Side-chain substitutions in a minibinder designed against ubiquitin thioesterase OTU

The starting design is a 70-residue minibinder that lays its second and third helices against ubiquitin thioesterase OTU from flowering plants (Mesangiospermae). All structures here are computational predictions, and all outcomes are calculated from their interfaces rather than measured.

Target sequence: MPKSDLSLGIPGDGRCLFRSVAQGAYMRAGRPSPSESLQKELADELRAKVADEFIKRRTETEWFVEGDFDTYVMQMRQPHIWGGEPELLMSSHVLRVPITVYMWDKRCSCLKIIAEYGQEYDKENPIRVLYHGYGHYDALESPSVAPQSKWYKIR

Starting binder sequence: GEVERILERADREYEELKRRAARGEEVDAEEVIELYQRAIEILFEDPSLEARRRRFRAQRIIFKLRQAQQ

Folding the sequences together gives this model.
């Protein structure tokens, strides 16, 4: 697929990581997929707690954030700042649930696990997210649609 | 190794891109973004804490560049 098609992959509101994780947590509790307005609310709540978690864990987080720590955390509180892997790690601590990150591997035409966070928590039914590349994340559904389904689905 | 060479080139191009932008030149971040994304994909295969740190930094730079383009 041409790389130029990826210009359509990043949502305009900057919340895609937090929406994906929060949606995963919400549905993990056996609930249906949240409405757009609820997704936004849950994402904003998660972002705030993640920012607090960075501060709580400063001694272990400062070495891998770029630049001034206090500035990084202040920026992460802003609703349109894109989150990445550090925010996934902190999300696993906030939620006390493992998070597994997948990416499509063209070489095998399959989903590959590229990161696992929160492995010290109960490993049953981790939150699953898909990394599309270039900063875009999406939610993956429960284990019933994971790699043991005929082939992967993004839900 | 390969990932270090990619990151060194990405860092040089990023600094040059920033200098051009500071001079008021119109800049296109696409190639810098591609270099950092390629490095990230290689670094996923390395389980070390240093590889994780390098991915975190590269991803943050991609985010800054893409948000600046909007």
């Amino acid at each position: 697929m041409p790389k130029s098609d990826l210009s359509l992959g990043i949502p305009g509101d900057g919340r895609c990581l937090f929406r994906s994780v929060a949606q995963g947590a919400y549905m993990r509790a056996g609930r249906p997929s949240p409405s757009e307005s609820l997704q936004k609310e849950l994402a904003d709540e998660l972002r705030a707690k993640v920012a607090d978690e960075f501060i709580k864990r400063r001694t272990e987080t400062e070495w891998f954030v770029e630049g001034d720590f206090d500035t990084y955390v202040m920026q992460m509180r802003q609703p349109h700042i894109w989150g990445g892997e550090p925010e996934l790690l902190m999300s696993s601590h906030v939620l006390r649930v493992p998070i597994t990150v997948y990416m499509w591997d063209k070489r095998c035409s399959c989903l590959k696990i590229i990161a696992e966070y929160g492995q010290e928590y109960d490993k049953e039914n981790p939150i699953r997210v898909l990394y599309h590349g270039y900063g875009h994340y999406d939610a993956l559904e429960s284990p019933s649609v994971a790699p043991q389904s005929k082939w992967y689905k993004i839900r | 190794g390969e990932v270090e060479r990619i990151l060194e080139r990405a860092d040089r191009e990023y600094e040059e891109l920033k200098r051009r932008a500071a001079r008021g030149e119109e800049v296109d971040a696409e190639e810098v973004i591609e270099l950092y994304q390629r490095a990230i994909e290689i670094l996923f295969e390395d389980p070390s804490l240093e590889a994780r740190r390098r991915r975190f930094r590269a991803q943050r730079i991609i985010f800054k560049l893409r948000q600046a383009q909007q």

On binder helix 2, Ile33, Glu34 and Gln37 gather around target Tyr134, Phe44 rests on target Met103, Ile114 and Tyr131, and Glu45 pairs with target Arg107 and Lys112. On helix 3, Phe56 lies against target Phe64, Glu85 and Pro86, while Arg55 and Arg57 form salt bridges with target Glu85 and Glu66, respectively. Binder Phe63 covers the target loop residues Trp82, Gly83, Gly84 and Gly135. Each variant is made from, and compared with, the best design so far, called the parent.

For the variant combining Leu49 to Ala, Phe56 to Leu and Phe63 to Ile, the predicted affinity declines. All three helix 3 side chains shrink. Ala49 loses target Trp63, Leu56 keeps target Phe64 and Pro86 but not Glu85, and Ile63 reaches only target Trp82. The Arg57 salt bridge and the Gln59 hydrogen bonds to the target also disappear, so both packing and polar losses may contribute.

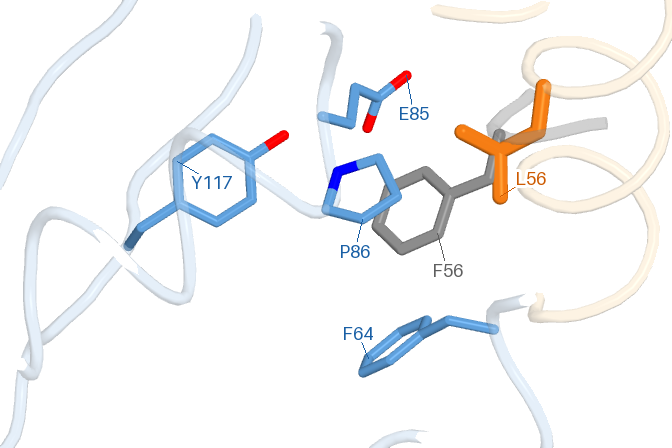
Phe56 to Leu beside target Phe64, Glu85 and Pro86, with the old side chain gray, the new one orange and target residues blue. Each close-up shows one of several predicted models, with close polar atoms joined by dashes; the text goes by what most predictions agree on, which may be fewer bonds.

Against the target, the variant with Glu45 to Lys, Lys64 to Asn and Arg66 to Pro is predicted to perform worse than the parent. It cannot be placed reliably. Lys45 brings a positive charge where glutamate paired with two basic target residues, while proline removes the arginine lying on target Ile10 and Trp82 and may distort helix 3.

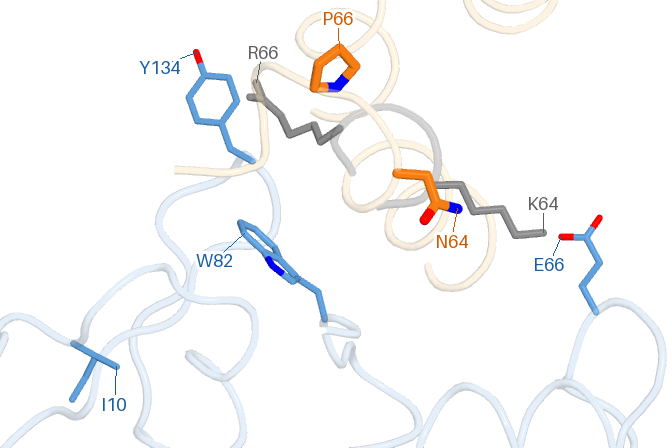
Arg66 to Pro and Lys64 to Asn, with target Ile10, Glu66, Trp82 and Tyr134.

Next to the parent, the Phe44 to Arg variant is expected to bind worse. Its position on the target is uncertain, but the patch formed by target Met103, Ile114 and Tyr131 is largely nonpolar and probably suits an aromatic ring better than a charged group.

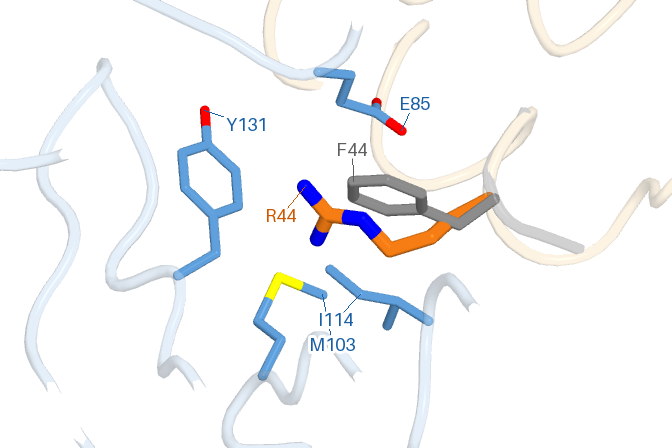
Phe44 to Arg, laid onto the parent's pose, with target Met103, Ile114 and Tyr131.

With Gln37 to Glu, Phe44 to Leu and Gln67 to Arg, the computed affinity falls. No dependable binding arrangement emerges. In the parent, Gln37 hydrogen bonds to target Tyr131 and the Tyr134 backbone, and Gln67 to the backbone of target His80. Disturbing these bonds or losing the ring at position 44 could matter, but the effects cannot be separated.

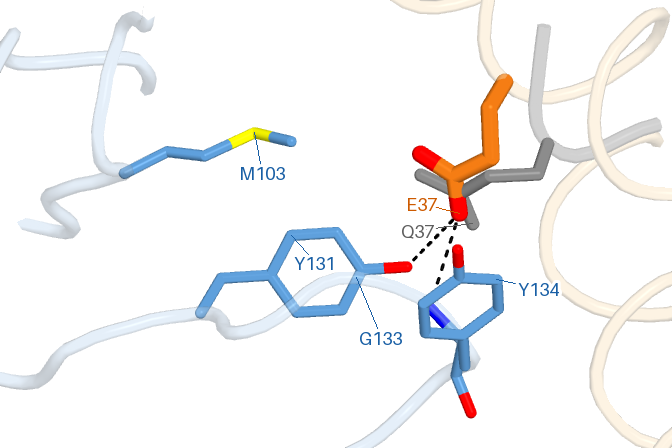
Gln37 to Glu, with target Tyr131, Gly133 and Tyr134.

The variant carrying Gln37 to Trp, Arg55 to His and Gln59 to Tyr performs far worse than the parent in the prediction. The modelled complex is too uncertain to interpret. Large rings replace two hydrogen-bonding glutamines, including Gln59, which engages target Tyr137 and the Glu85 backbone, and they may not fit these polar sites.

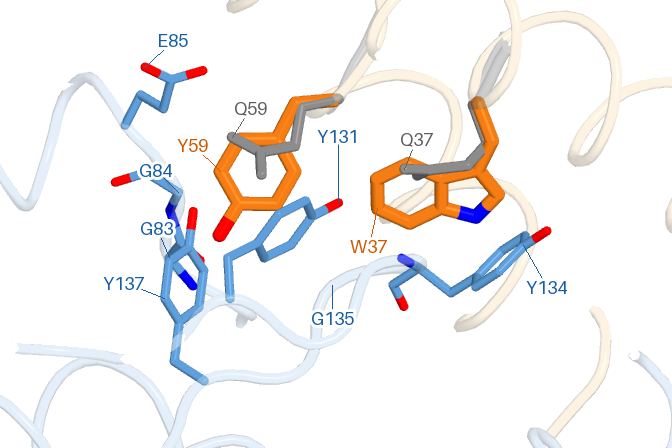
Gln59 to Tyr and Gln37 to Trp, laid onto the parent's pose, with target Glu85, Tyr131, Tyr134 and Tyr137.

Compared with the parent, the variant with Arg53 to Leu, Arg55 to Glu and Phe63 to Gln is predicted to bind far worse. It finds no well-defined seat on the target. Leucine cannot reproduce the hydrogen bond from Arg53 to the backbone of target Trp63, and Glu55 would probably repel target Glu85.

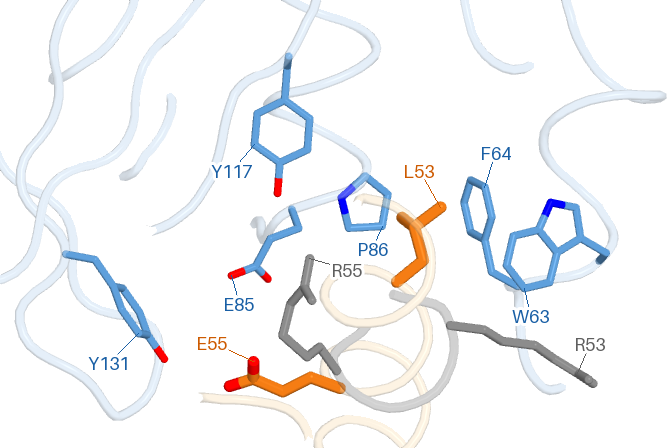
Arg53 to Leu and Arg55 to Glu, with target Trp63, Phe64 and Glu85.

For the Phe63 to Asn variant, the predicted affinity improves greatly. Asparagine gives up the ring's packing over the target glycines but stays against target Trp82 and hydrogen bonds to the Gly83 backbone. Glycine leaves its backbone accessible, so a short amide plausibly complements this loop better than a bulky ring. Binder Gln59 also gains a hydrogen bond and packing with target Tyr131, and Gln67 meets target Ile81. This variant becomes the parent.

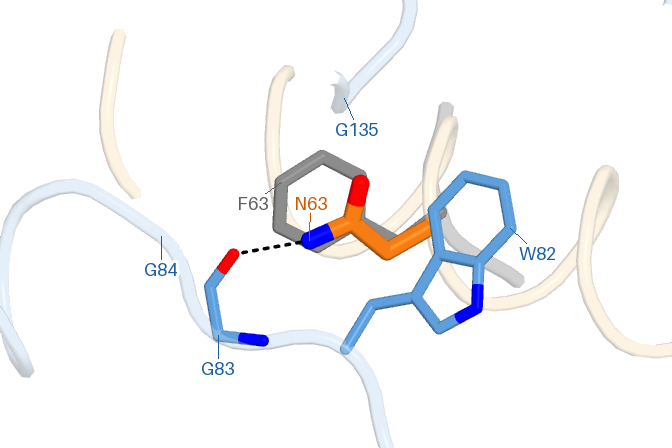
Phe63 to Asn, with target Trp82, Gly83, Gly84 and Gly135.

Against the target, the variant with Glu34 to His, Arg55 to Tyr and Arg57 to Trp is computed to perform far worse than the parent. His34 preserves the contacts with target Tyr134, while Tyr55 and Trp57 replace the salt bridges to target Glu85 and Glu66 with hydrogen bonds. The binder shifts and its Gln59 loses target Tyr131, suggesting that the new rings fit only by displacing the helix.

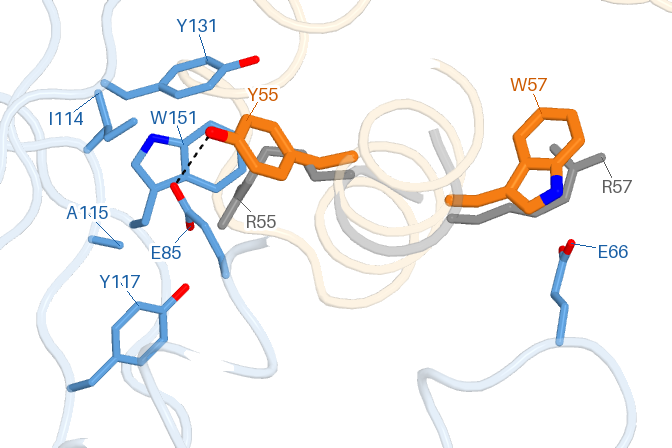
Arg55 to Tyr and Arg57 to Trp, with target Glu66, Glu85 and Trp151.

Next to the parent, the variant with Glu45 to Gln, Arg57 to His and Arg66 to Trp is expected to bind far worse. Gln45 only grazes target Arg107, and His57 holds target Glu66 by a hydrogen bond alone. Trp66 adds packing on target Tyr134, but the salt bridges lost at the other two positions may outweigh it.

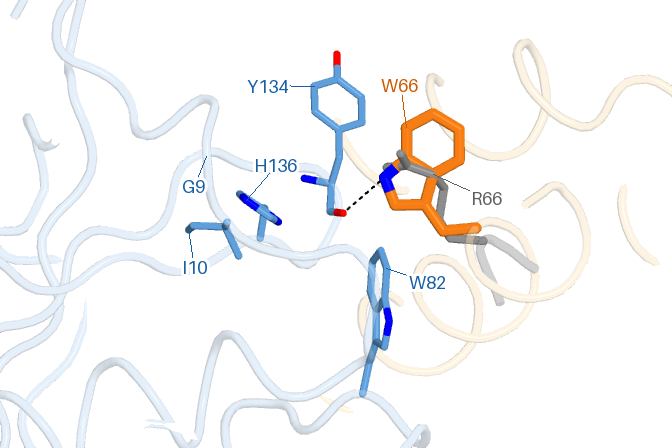
Arg66 to Trp, with target Ile10, Trp82 and Tyr134.

For the Ile33 to Leu variant, the modelled affinity holds steady. Either isomer presents a nonpolar surface from helix 2 to target Tyr134. Binder Glu34 and Gln59 lose hydrogen bonds to target Tyr134 and Tyr131, while Arg55 gains packing on target Glu85, with little apparent net effect. Ile33 is retained.

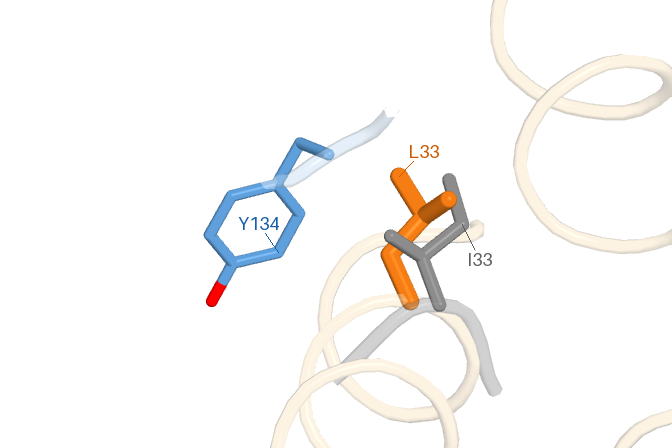
Ile33 to Leu, with target Tyr134.

The variant combining Phe44 to Tyr, Arg52 to Lys and Arg55 to Leu is predicted to outperform the parent. Tyr44 keeps target Met103 and Ile114 but loses Tyr131, and Lys52 trades a faint contact with target Tyr117 for one with Trp63. Leu55 gives up the salt bridge and merely brushes target Glu85, and Gln59 loses its hydrogen bond to target Tyr131. These contacts do not explain the gain. All three substitutions are carried forward.

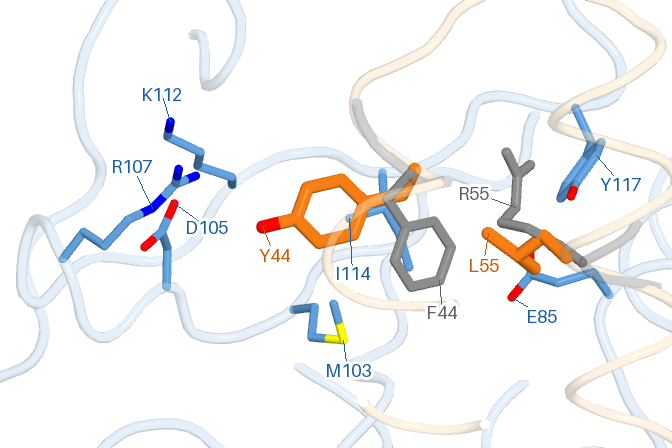
Phe44 to Tyr and Arg55 to Leu, with target Glu85, Met103 and Ile114.

Relative to the parent, the variant with Ile40 to Val, Arg60 to Tyr and Asn63 to Leu is predicted to bind far worse. Its placement is unresolved. Leu63 cannot make the side-chain hydrogen bond to target Gly83, which is a plausible cost, although replacing Arg60 against target Tyr72 or shortening Ile40 near target Tyr131 may also contribute.

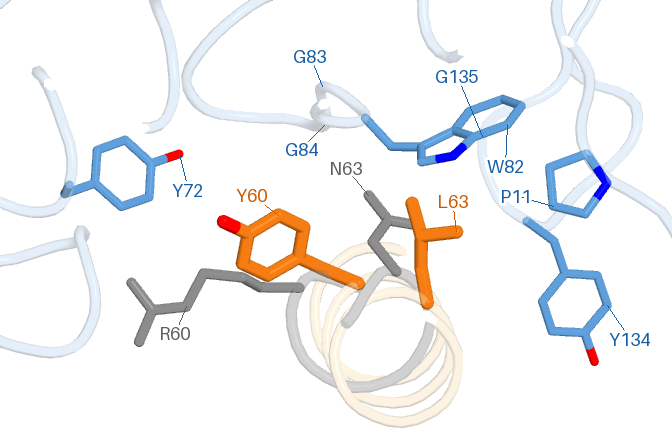
Arg60 to Tyr and Asn63 to Leu, with target Tyr72, Trp82 and Gly83.

With Tyr44 to Phe, Arg57 to Ile and Arg66 to Met, the computed affinity improves. The restored Phe44 lies against target Glu85, Ile114 and Tyr131. Ile57 still touches target Glu66, whose salt bridge passes to binder Lys64. Met66 stays on target Trp82 and exchanges a backbone hydrogen bond with target Tyr134 for packing, as suits a flexible nonpolar chain beside aromatic rings. Binder Ile40 also settles on target Tyr131, and Glu45 regains its pairing with target Lys112. No single substitution can be credited, and all three enter the parent.

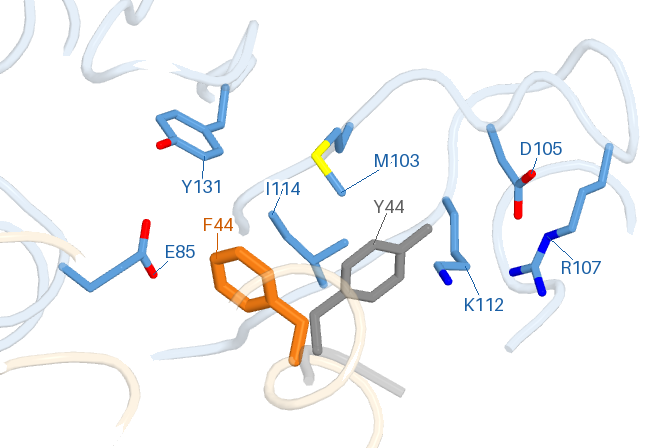
Tyr44 to Phe, with target Glu85, Met103, Ile114 and Tyr131.

Against the target, the variant with Leu55 to Arg, Phe56 to Arg and Lys64 to Asn is expected to perform far worse than the parent. No trustworthy complex is obtained. Arg56 puts a charge where a ring met target Phe64 and Pro86, and Asn64 cannot form the salt bridge to target Glu66. These seem likelier causes than Arg55, which earlier parents accommodate.

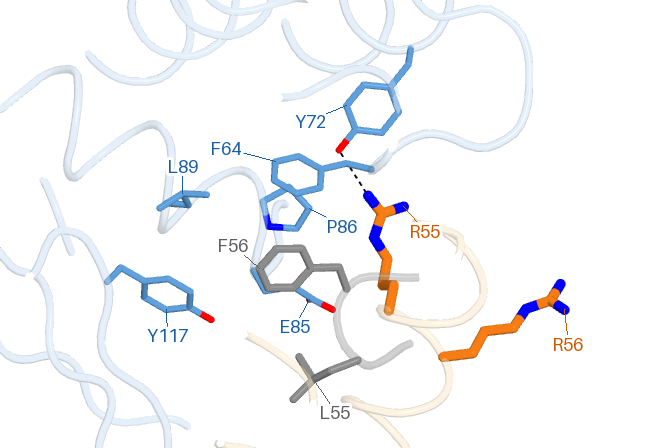
Leu55 to Arg and Phe56 to Arg, with target Phe64, Glu85 and Pro86.

Next to the parent, the Leu49 to Val variant is predicted to bind about equally well. Early in helix 3, valine rests against target Trp63, which leucine only skims in the parent. The closer contact seems to add little, and Leu49 stays.

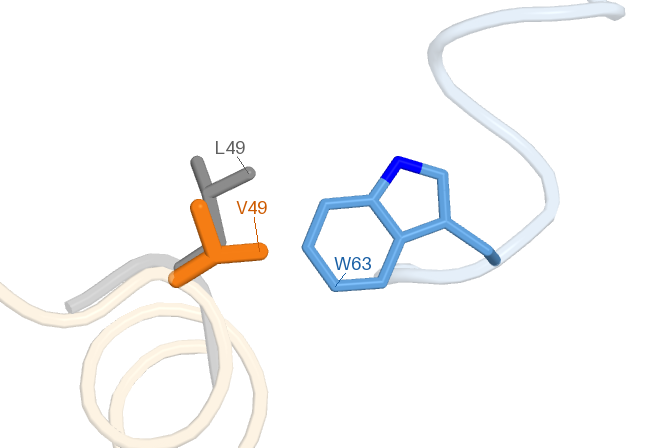
Leu49 to Val, with target Trp63.

For the Glu45 to Trp variant, the predicted affinity is essentially unchanged. The salt bridges from helix 2 to target Arg107 and Lys112 give way to packing on target Lys112 and Ile114. The broad ring may compensate for the lost charge pairing in a way that glutamine could not. The parent keeps Glu45.

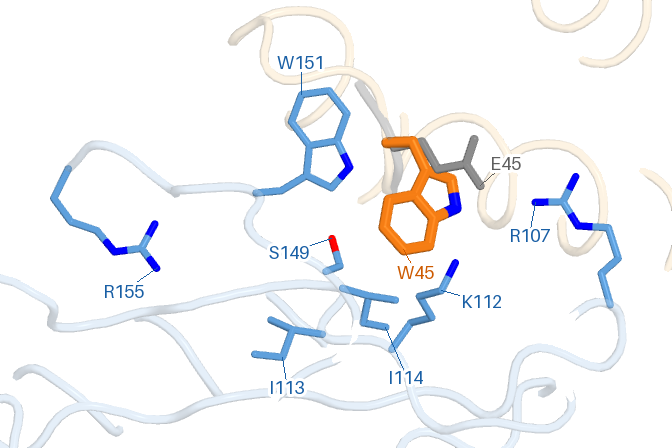
Glu45 to Trp, with target Arg107, Lys112 and Ile114.

The Gln37 to Glu variant performs on par with the parent in the prediction. Similar in shape, glutamate keeps the hydrogen bonds to target Tyr131 and the Tyr134 backbone and adds packing on Tyr131. This hints that its companion substitutions caused the earlier decline, although the parent has since changed. Gln37 is retained.

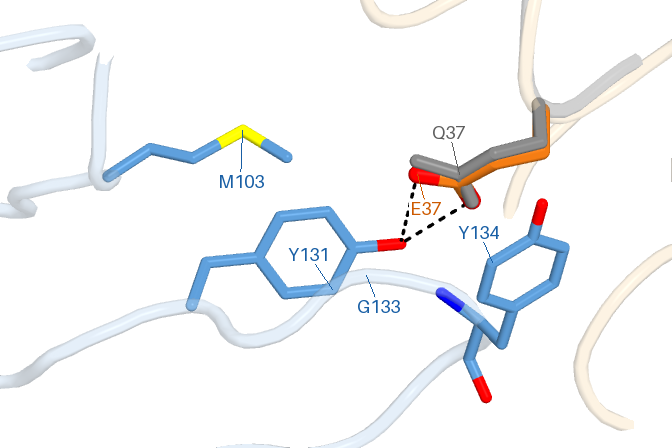
Gln37 to Glu, with target Met103, Tyr131, Gly133 and Tyr134.

Compared with the parent, the Glu34 to Trp variant is expected to bind about as well. Tryptophan loses the hydrogen bond to target Tyr134 and hardly contacts it, and binder Glu45 loses its salt bridge to target Lys112. Position 34 appears tolerant, but the substitution is not adopted.

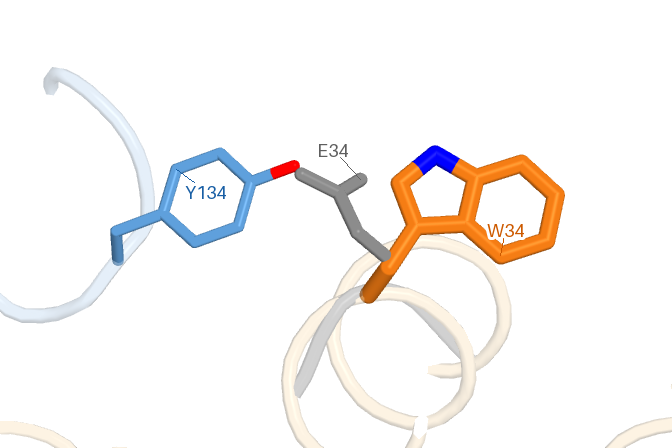
Glu34 to Trp, with target Tyr134.

The best design overall differs from the start by Arg52 to Lys, Arg55 to Leu, Arg57 to Ile, Phe63 to Asn and Arg66 to Met, all on helix 3. Its interface is modelled with confidence, and its predicted binding is far better than that of the starting design.

Final binder sequence: GEVERILERADREYEELKRRAARGEEVDAEEVIELYQRAIEILFEDPSLEAKRRLFIAQRIINKLMQAQQ

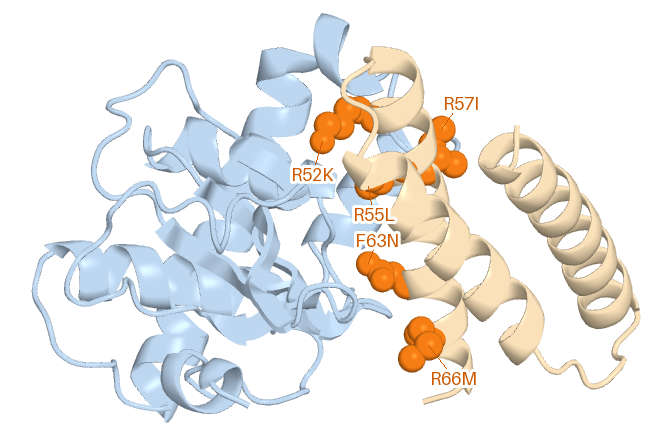
The final complex, with the target pale blue, the binder pale orange and side chains that differ from the start as orange spheres.

For this target, the predictions most clearly favor asparagine at binder position 63, bonded to the backbone of target Gly83. They also favor an aromatic ring at 44 against target Ile114 and, on evidence from combined substitutions only, Phe56 against target Phe64 and Pro86. Binder Gln37 (or Glu), Arg53, Gln59, Arg60 and Gln67 supply the surrounding hydrogen bonds. Medium-sized nonpolar residues at 55, 57 and 66 accompany gains, with Lys64 pairing with target Glu66. Position 45 accepts glutamate or tryptophan, and positions 33, 34 and 49 show some latitude. The predictions disfavor arginine at 44 and, within the combinations tried, arginine at 56, lysine or glutamine at 45, proline at 66, and aromatic rings at 37, 55, 57, 59, 60 or 66.